# Side-chain requirements for a nanobody against SdpR

A surface rich in charged and polar groups poses a particular problem: each group that a binder covers gives up water and needs a suitable partner in return. The site studied here, on the transcriptional repressor SdpR from Synergistota, was of this kind, with acidic and basic side chains spread over helices, strands and a loop. All structures and outcomes reported here were predicted by a structural model and, though plausible, have not been verified by experiment.

Target sequence: MIDDTQMKKTAILKGLAHPVRMSIVEELATREMCVCDIAEMFHFDRTTISKHLALMKSLGILEDRREGLNVYYSLRMECLAQLLSCVERVVLGEDPGLFPAGCDCDSREARR

Starting nanobody: EVQLVESGGGLVQPGGSLRLSCAASGFTFSDYRMGWFRQAPGQEREFVALITRGGFFTDYSDSAKGRFTISRDNAKNTVYLQMNSLKPEDTGVYFCAALKYSTGKDPEAEVDYWGQGTQVTVSS

Backbone model:
């Protein structure tokens, strides 16, 4: 049976399902970044990056804060970066070990 | 009032292990990144380890990689540093640190609260 929880999980994963958004999540795993630094890193204009950030914030994946004229984004759902790390190991042909399922998972591959 | 209280330091032989603990109070612990720094006599305080708010990601100095493990228990407002394969070079005062925001550019400058420190001595 498909319930409301499955629909909400799907919405979050759809919000993650884009190469640029995955890369942003991975860069934010241990630190926050301002919009300009994120745009510079990916060689996109600020408008394109801001749309990705706004989508992920609306889903609760990211959070932001204002400091002066700068807006900094950080990862709210840290587990998503861990999930992407596990997927990356499979893509690269490595043994993924245990896949993380939640915040309390014993995952050997969440560390960087 | 914010407090960070370290414990678990002491004297240990080379190759031994210690587990440091840092009990936090006076702030919303789960909103802060937590870290460990150390200072040997006559030297500047240096970064050892950092852990994210949810505990999913960690960062280590080159000297700590592979030997030290930082962890946290948000239900107990406590951060830990498991130190294995200790060397005389690890001797120093270890400080617990709390960072609300971290860009990663200068971790020590981004620390909001410091503990008082606990002594770790690695000697034969």
């Amino acid at each position: 049976m498909i319930d409301d929880t499955q629909m909400k999980k799907t919405a979050i994963l759809k919000g993650l399902a884009h190469p640029v958004r995955m890369s942003i999540v991975e860069e934010l795993a241990t630190r926050e970044m301002c919009v300009c630094d994120i745009a510079e890193m990916f060689h996109f204009d600020r408008t394109t990056i801001s749309k990705h950030l706004a989508l992920m914030k609306s889903l609760g994946i990211l959070e932001d804060r204002r400091e002066g004229l700068n807006v900094y984004y950080s990862l709210r759902m840290e587990c998503l970066a861990q999930l992407l790390s596990c997927v990356e190991r499979v893509v690269l042909g490595e043994d993924p070990g245990l896949f993380p399922a939640g915040c309390d998972c014993d995952s050997r591959e969440a560390r960087r | 009032e914010v407090q960070l209280v370290e414990s678990g330091g002491g004297l240990v032989q080379p190759g031994g292990s210690l587990r440091l603990s840092c009990a936090a109070s006076g702030f919303t612990f789960s909103d802060y990144r937590m870290g460990w720094f150390r200072q040997a006599p006559g030297q500047e305080r240096e970064f050892v380890a950092l852990i994210t708010r949810g505990g999913f990601f960690t960062d280590y100095s080159d000297s700590a990689k592979g030997r030290f493990t930082i962890s946290r228990d948000n239900a107990k407002n406590t951060v830990y540093l498991q130190m294995n394969s200790l060397k005389p070079e690890d001797t120093g005062v270890y400080f617990c640190a709390a960072l609300k925001y971290s860009t990663g550019k200068d971790p020590e400058a981004e620390v909001d609260y410091w503990g008082q420190g606990t002594q770790v001595t690695v000697s034969s």

Residues were numbered sequentially along each chain, without an antibody numbering scheme, and all edits were made in the binder.

In the starting design, binder CDR2 gathered around target Glu78, with hydrogen bonds from Thr52 and the backbones of Arg53, Gly54 and Phe56. Binder Arg53 also formed a salt bridge with target Glu63. CDR3 met target Glu32, Arg65 and Tyr72, and its Lys105 paired with target Asp37.

## 1. G54S/A109G

The G54S/A109G mutant was predicted to bind about as well as the starting design, which was retained. In CDR2, Gly54 had bonded to target Glu78 through its backbone, whereas Ser54 hydrogen-bonded to that residue and rested against it. Position 109 in CDR3 made no lasting contact in either form.

The pose also shifted. Binder Phe56 lost its contacts with target Glu78 and Cys79, while binder Arg33, Leu50 and Arg53 gained, respectively, a hydrogen bond to the target's Thr30 backbone, packing against its Arg31 and a salt bridge with its Glu78. Gains and losses may have cancelled.

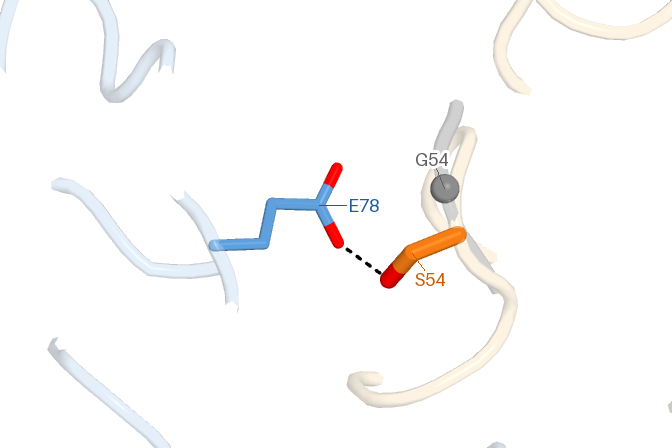
The G54S edit beside target Glu78, with the old side chain in gray, the new one in orange and the target in blue. Only one of the repeated predictions is pictured each time, with dashes for its possible hydrogen bonds; the discussion ignores those that don't recur across predictions.

## 2. F57D

F57D weakened the modelled interaction and was set aside. In CDR2, Phe57 had lain against target Ala29, Thr30, Ala81 and Gln82, but the mutant could not be placed reliably. A carboxylate was plausibly ill suited to this uncharged patch, particularly with the acidic target Glu78 nearby.

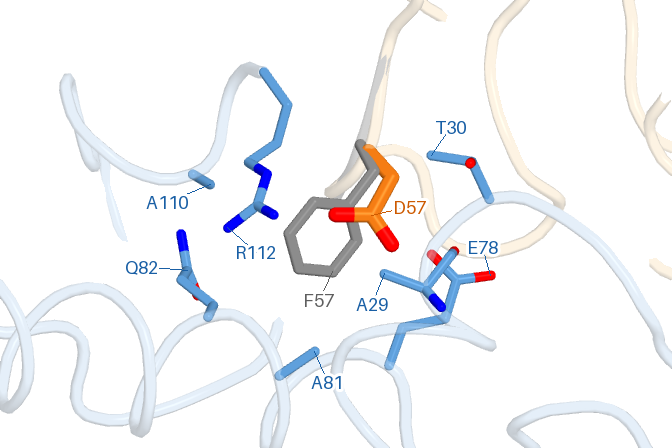
F57D laid onto the earlier design's pose, with target residues including Ala29, Thr30, Glu78, Ala81 and Gln82.

## 3. F56G

With F56G, the nanobody was predicted to bind worse, and the edit was dropped. The Phe56 ring in CDR2 had covered the helical target residues Glu78, Cys79 and Gln82. No dependable pose emerged for the mutant, but glycine presumably gave up that packing and may have loosened the backbone that bonded to Glu78.

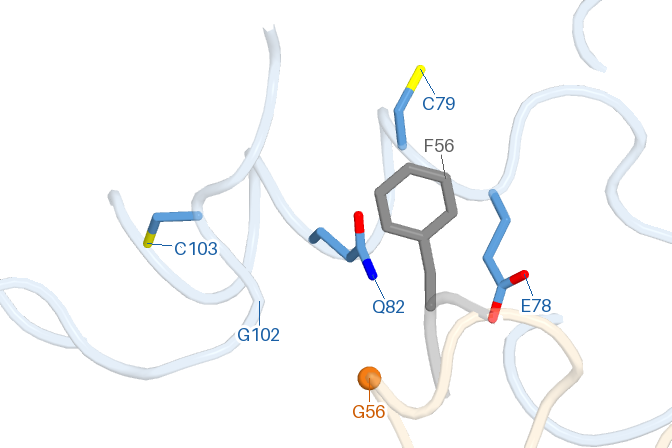
The F56G edit, with target residues including Glu78, Cys79 and Gln82.

## 4. T52L/S102A

The modelled interaction became weaker with T52L/S102A, so neither edit was kept. Thr52 in CDR2 had touched target Thr30 and hydrogen-bonded to Glu78, while Ser102 in CDR3 had shared a main-chain hydrogen bond with target Glu32. Alanine could in principle preserve such a bond, whereas leucine lacks threonine's hydroxyl. T52L was thus the likelier cause, although the edits were not separated and the new pose was uncertain.

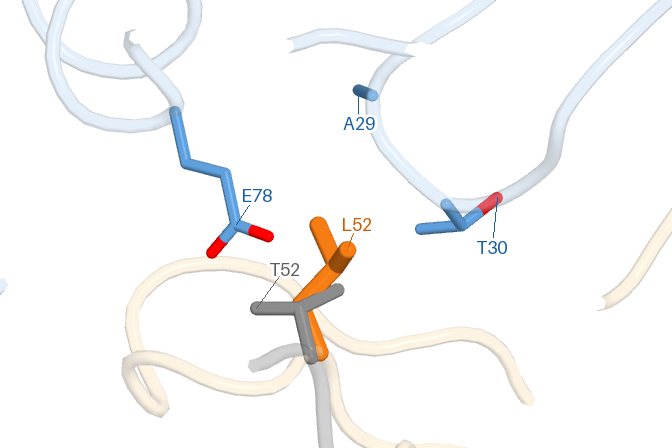
T52L shown with target Ala29, Thr30 and Glu78.

## 5. T52A/G55R

T52A/G55R, both in CDR2, was predicted to bind worse than the starting design and was discarded. Alanine removed the hydroxyl that had served target Glu78, and arginine added bulk where Gly55 had only grazed the same residue. Either edit could have disturbed the loop, and without a trustworthy pose their effects remained unresolved.

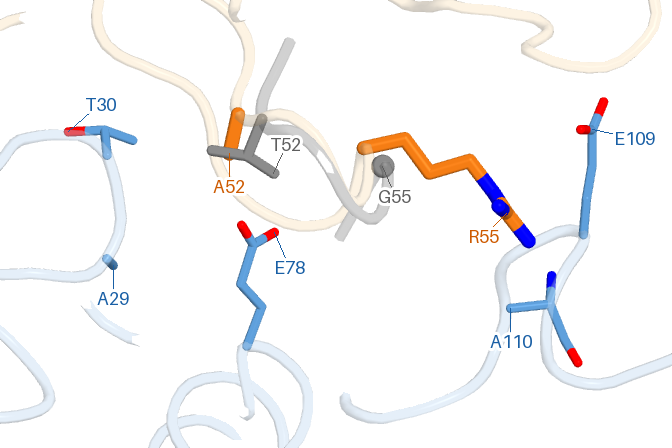
T52A/G55R, with target residues including Ala29, Thr30 and Glu78.

## 6. R33K/G55N

R33K/G55N gave a weaker modelled interaction, leaving the starting design in place. Arg33 in CDR1 had made only marginal contact with target Ser74, as had Gly55 in CDR2 with target Glu78, and the mutant had no well-defined pose. These contacts did not explain the loss, though the loop may have needed a backbone conformation most accessible to glycine.

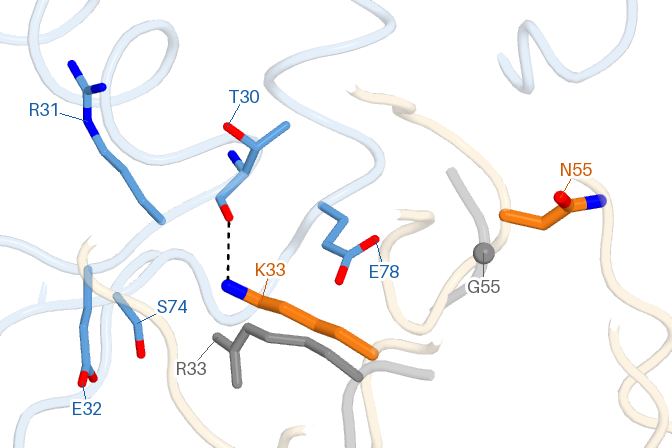
R33K/G55N shown with target Thr30, Arg31, Glu32, Ser74 and Glu78.

## 7. T58W/T103F

The T58W/T103F mutant was predicted to bind worse and was not carried forward. Thr58 in CDR2 had no persistent target contact, whereas Thr103 in CDR3 had rested on target Tyr72. One or both large aromatic replacements may have been hard to accommodate, but the mutant's placement was too uncertain to show this.

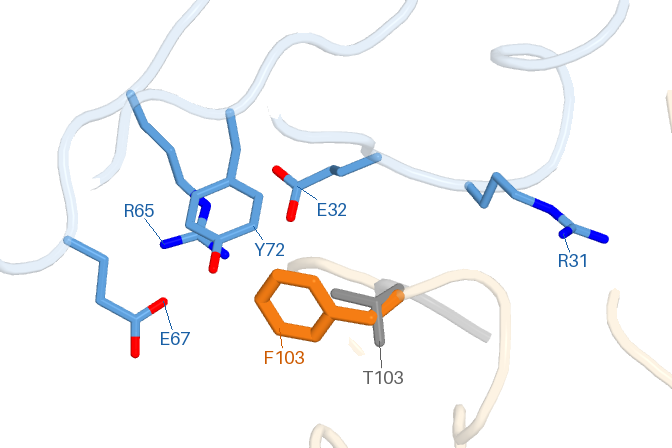
T103F shown with target Arg31, Glu32, Arg65, Glu67 and Tyr72.

## 8. F56Y/S102Y

F56Y/S102Y was predicted to bind far better and became the best design so far. In CDR2, Tyr56 reproduced phenylalanine's packing on target Glu78, Cys79 and Gln82, along with its backbone bond to Glu78. In CDR3, Tyr102 kept the main-chain bond to target Glu32 and added packing against Thr30 and Arg31 of the same target loop.

An aromatic ring can cover a threonine methyl group and the long side chain of an arginine, which serine is too small to do. The new contacts therefore pointed to position 102, although this mutant alone could not apportion the gain.

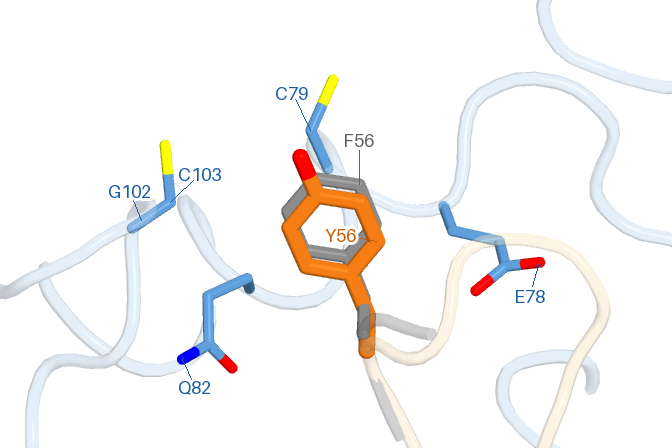
The F56Y edit, with target residues including Glu78, Cys79 and Gln82.

## 9. Y101R/Y102F

Relative to the new best design so far, Y101R/Y102F weakened the modelled interaction, and both CDR3 tyrosines were retained. Arg101 lay against target Glu32 and Arg65, as Tyr101 had, but brought a positive charge close to Arg65. Phe102 preserved the bond to target Glu32 and the packing on Arg31 while losing contact with Thr30. Repulsion, reduced packing or both could have been responsible.

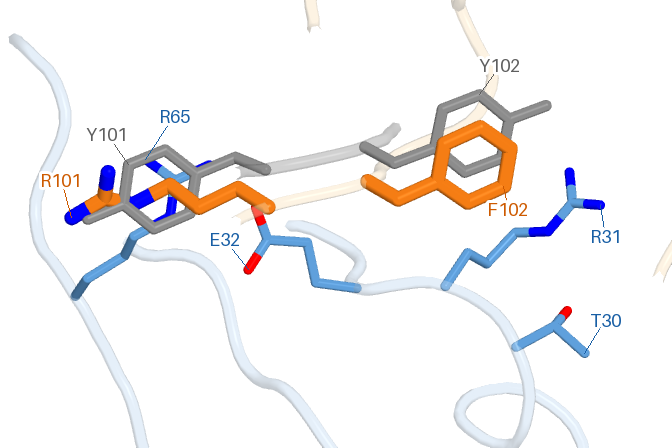
Y101R/Y102F shown with target Thr30, Arg31, Glu32 and Arg65.

## 10. T58N

T58N left predicted binding essentially unchanged and was not adopted. Threonine and asparagine alike only brushed target Thr30, consistent with a CDR2 side chain that contributed little to the interface.

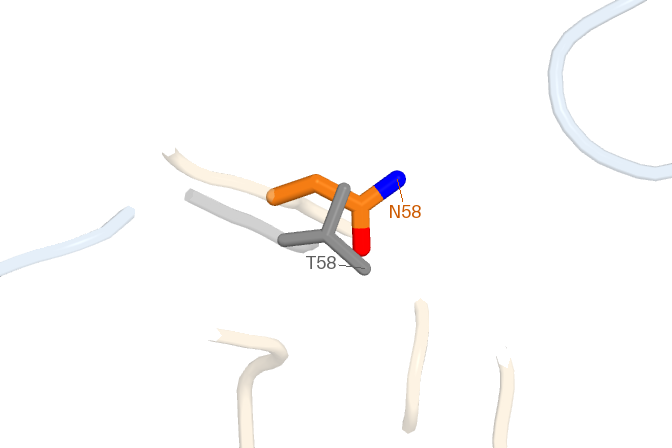
The T58N edit, with no target residue near enough to be drawn.

## 11. Y101N

After Y101N, the modelled interaction was about as strong as before, and the best design so far stood. Asn101 in CDR3 gave up tyrosine's packing on target Glu32, but stayed against target Arg65 and formed a hydrogen bond with it. An amide oxygen suits a guanidinium group, so this bond may have compensated for the missing ring.

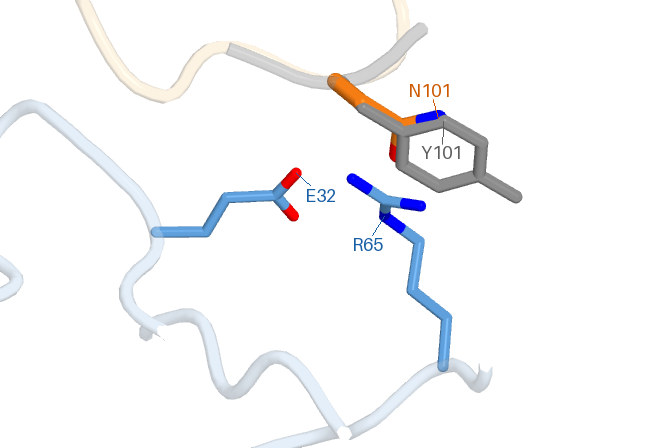
Y101N shown with target Glu32 and Arg65.

## 12. F57G

F57G strengthened the modelled interaction and joined F56Y/S102Y in the best design so far. Phenylalanine's packing on target Ala29, Thr30, Ala81 and Gln82 gave way to glancing contacts with Ala29, Thr30 and Glu78. Elsewhere in CDR2, the Gly55 backbone gained a hydrogen bond to target Glu78 and Asp59 settled against target Thr30, although Arg53 lost its bond to the backbone of target Leu75.

Glycine may have allowed the loop to close more snugly around the glutamate. The earlier loss with F57D, albeit in a different background, thus seemed to reflect the introduction of aspartate more than the removal of the ring.

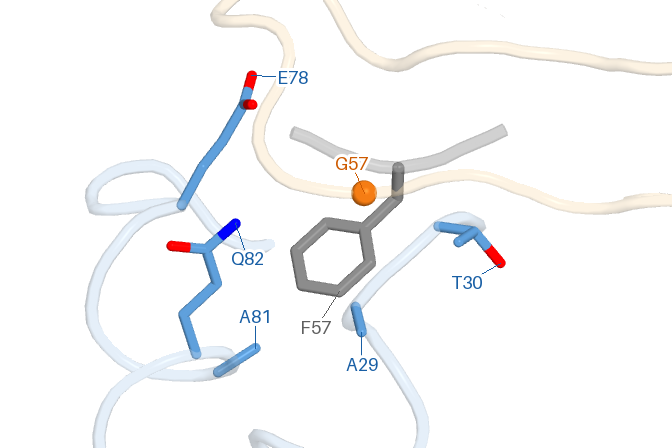
F57G shown with target Ala29, Thr30, Glu78, Ala81 and Gln82.

## 13. Y56N/Y101A

Y56N/Y101A was predicted to bind worse, so both edits were dropped. Asn56 in CDR2 remained in contact with target Glu78 and Gln82 and added hydrogen bonding to the latter, but lost tyrosine's packing on target Cys79. Ala101 in CDR3 scarcely reached target Glu32 and Arg65, which Tyr101 had covered. The new polar contacts apparently did not make up for the packing lost at one or both positions.

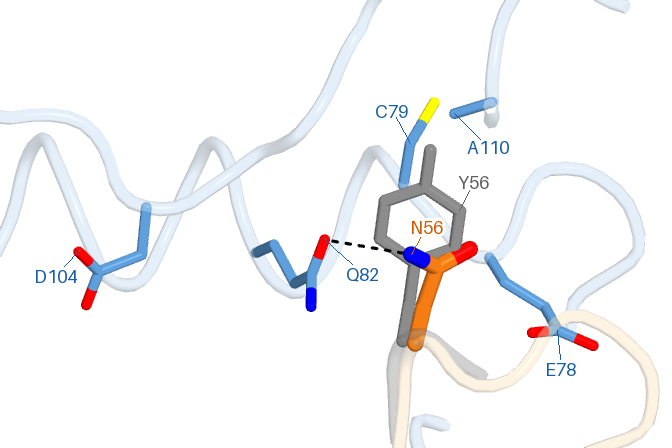
The Y56N edit, with target residues including Glu78, Cys79 and Gln82.

## 14. T52L/G57F

With T52L/G57F, the modelled interaction became far weaker, and the mutant was rejected. No reliable pose was obtained. Leucine replaced the CDR2 threonine that had engaged target Thr30 and Glu78, while phenylalanine undid the favorable glycine edit. That reversal probably explained only part of so large a loss, suggesting again that leucine was poorly tolerated at position 52.

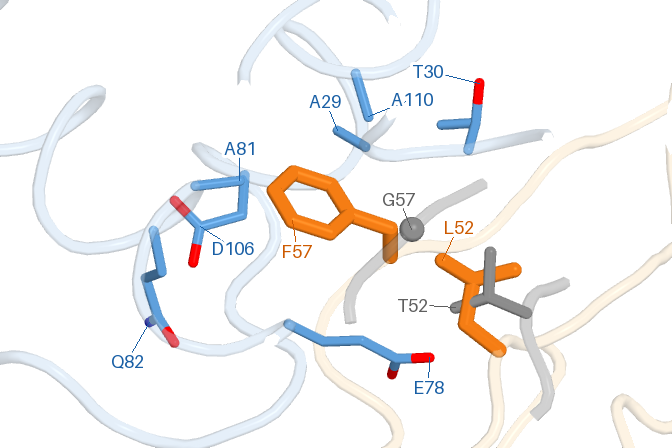
T52L/G57F, with target residues including Ala29, Thr30, Glu78, Ala81 and Gln82.

## 15. Y56F

Y56F made no appreciable difference to predicted binding, and Tyr56 was kept. Either ring at this CDR2 position covered target Glu78, Cys79 and Gln82, with the backbone bond to Glu78 intact. The hydroxyl therefore appeared dispensable, implying that S102Y had supplied most of the gain from F56Y/S102Y.

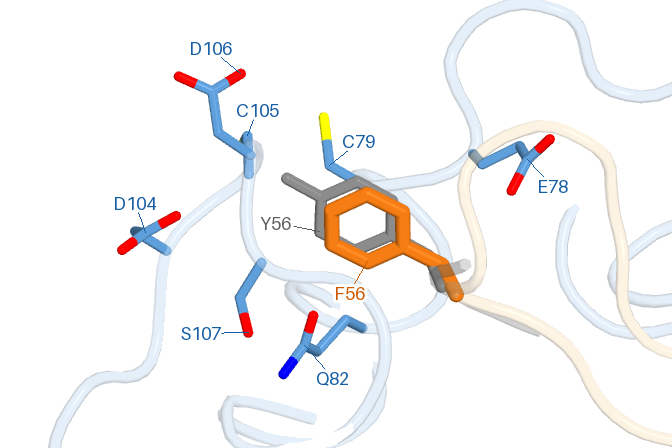
The Y56F edit, with target residues including Glu78, Cys79 and Gln82.

## 16. T52S/Y102N

The T52S/Y102N mutant was predicted to bind worse and was not retained. Ser52 in CDR2 preserved the hydrogen bond to target Glu78 but, lacking threonine's methyl group, no longer packed against target Thr30. Asn102 in CDR3 kept its contacts with target Arg31 and Glu32, yet traded packing on Thr30 for a bond to its backbone.

Binder Arg53 regained its bond to target Leu75 and formed a salt bridge with Glu78, while binder Tyr56 lost its backbone bond to that glutamate. This loss and the thinner coverage of target Thr30 were plausible causes, though neither edit was isolated.

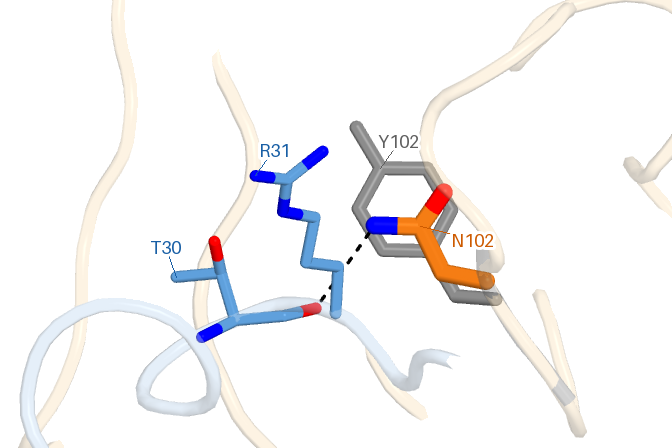
Y102N shown with target Thr30 and Arg31.

## The final design and the preferences of the site

The best design overall was mutant 12, which carried F56Y/F57G/S102Y. It was predicted to bind far better than the starting nanobody, with moderate confidence in the modelled interface.

Final sequence: EVQLVESGGGLVQPGGSLRLSCAASGFTFSDYRMGWFRQAPGQEREFVALITRGGYGTDYSDSAKGRFTISRDNAKNTVYLQMNSLKPEDTGVYFCAALKYYTGKDPEAEVDYWGQGTQVTVSS

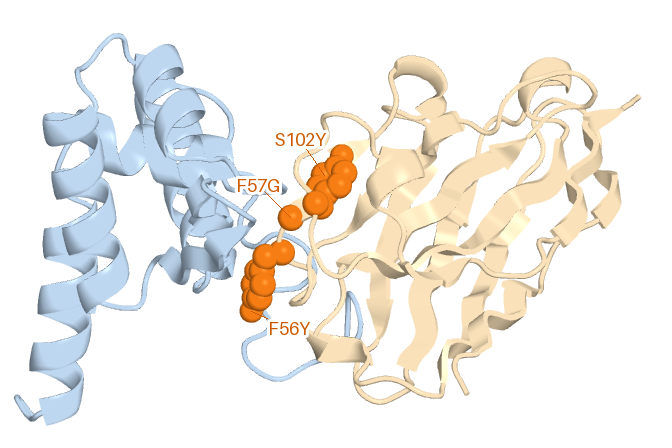
The whole final complex, with the target in pale blue, the binder in pale orange and the side chains that differ from the start as orange spheres.

The predictions favored a CDR2 that surrounded target Glu78 with hydrogen bonds from Thr52 and the backbone of residues 53 to 56. Threonine suited position 52, apparently by combining that bond with packing on target Thr30. Position 56 favored an aromatic ring, either phenylalanine or tyrosine, against the target helix, and glycine was the best residue tried at 57.

In CDR3, the predictions favored tyrosine at 102, covering target Thr30 and Arg31 while its backbone bonded to Glu32. Position 101 accepted tyrosine or asparagine, both neutral and able to reach target Arg65. Salt bridges from binder Arg53 and Lys105 to target Glu63 and Asp37, respectively, persisted but were never tested by an edit.

The clearest choices to avoid in the binder were glycine at 56 and aspartate at 57. With less certainty, because the edits came in pairs, the predictions also discouraged replacing Thr52 or Gly55, placing arginine or alanine at 101, and introducing large rings at 58 and 103.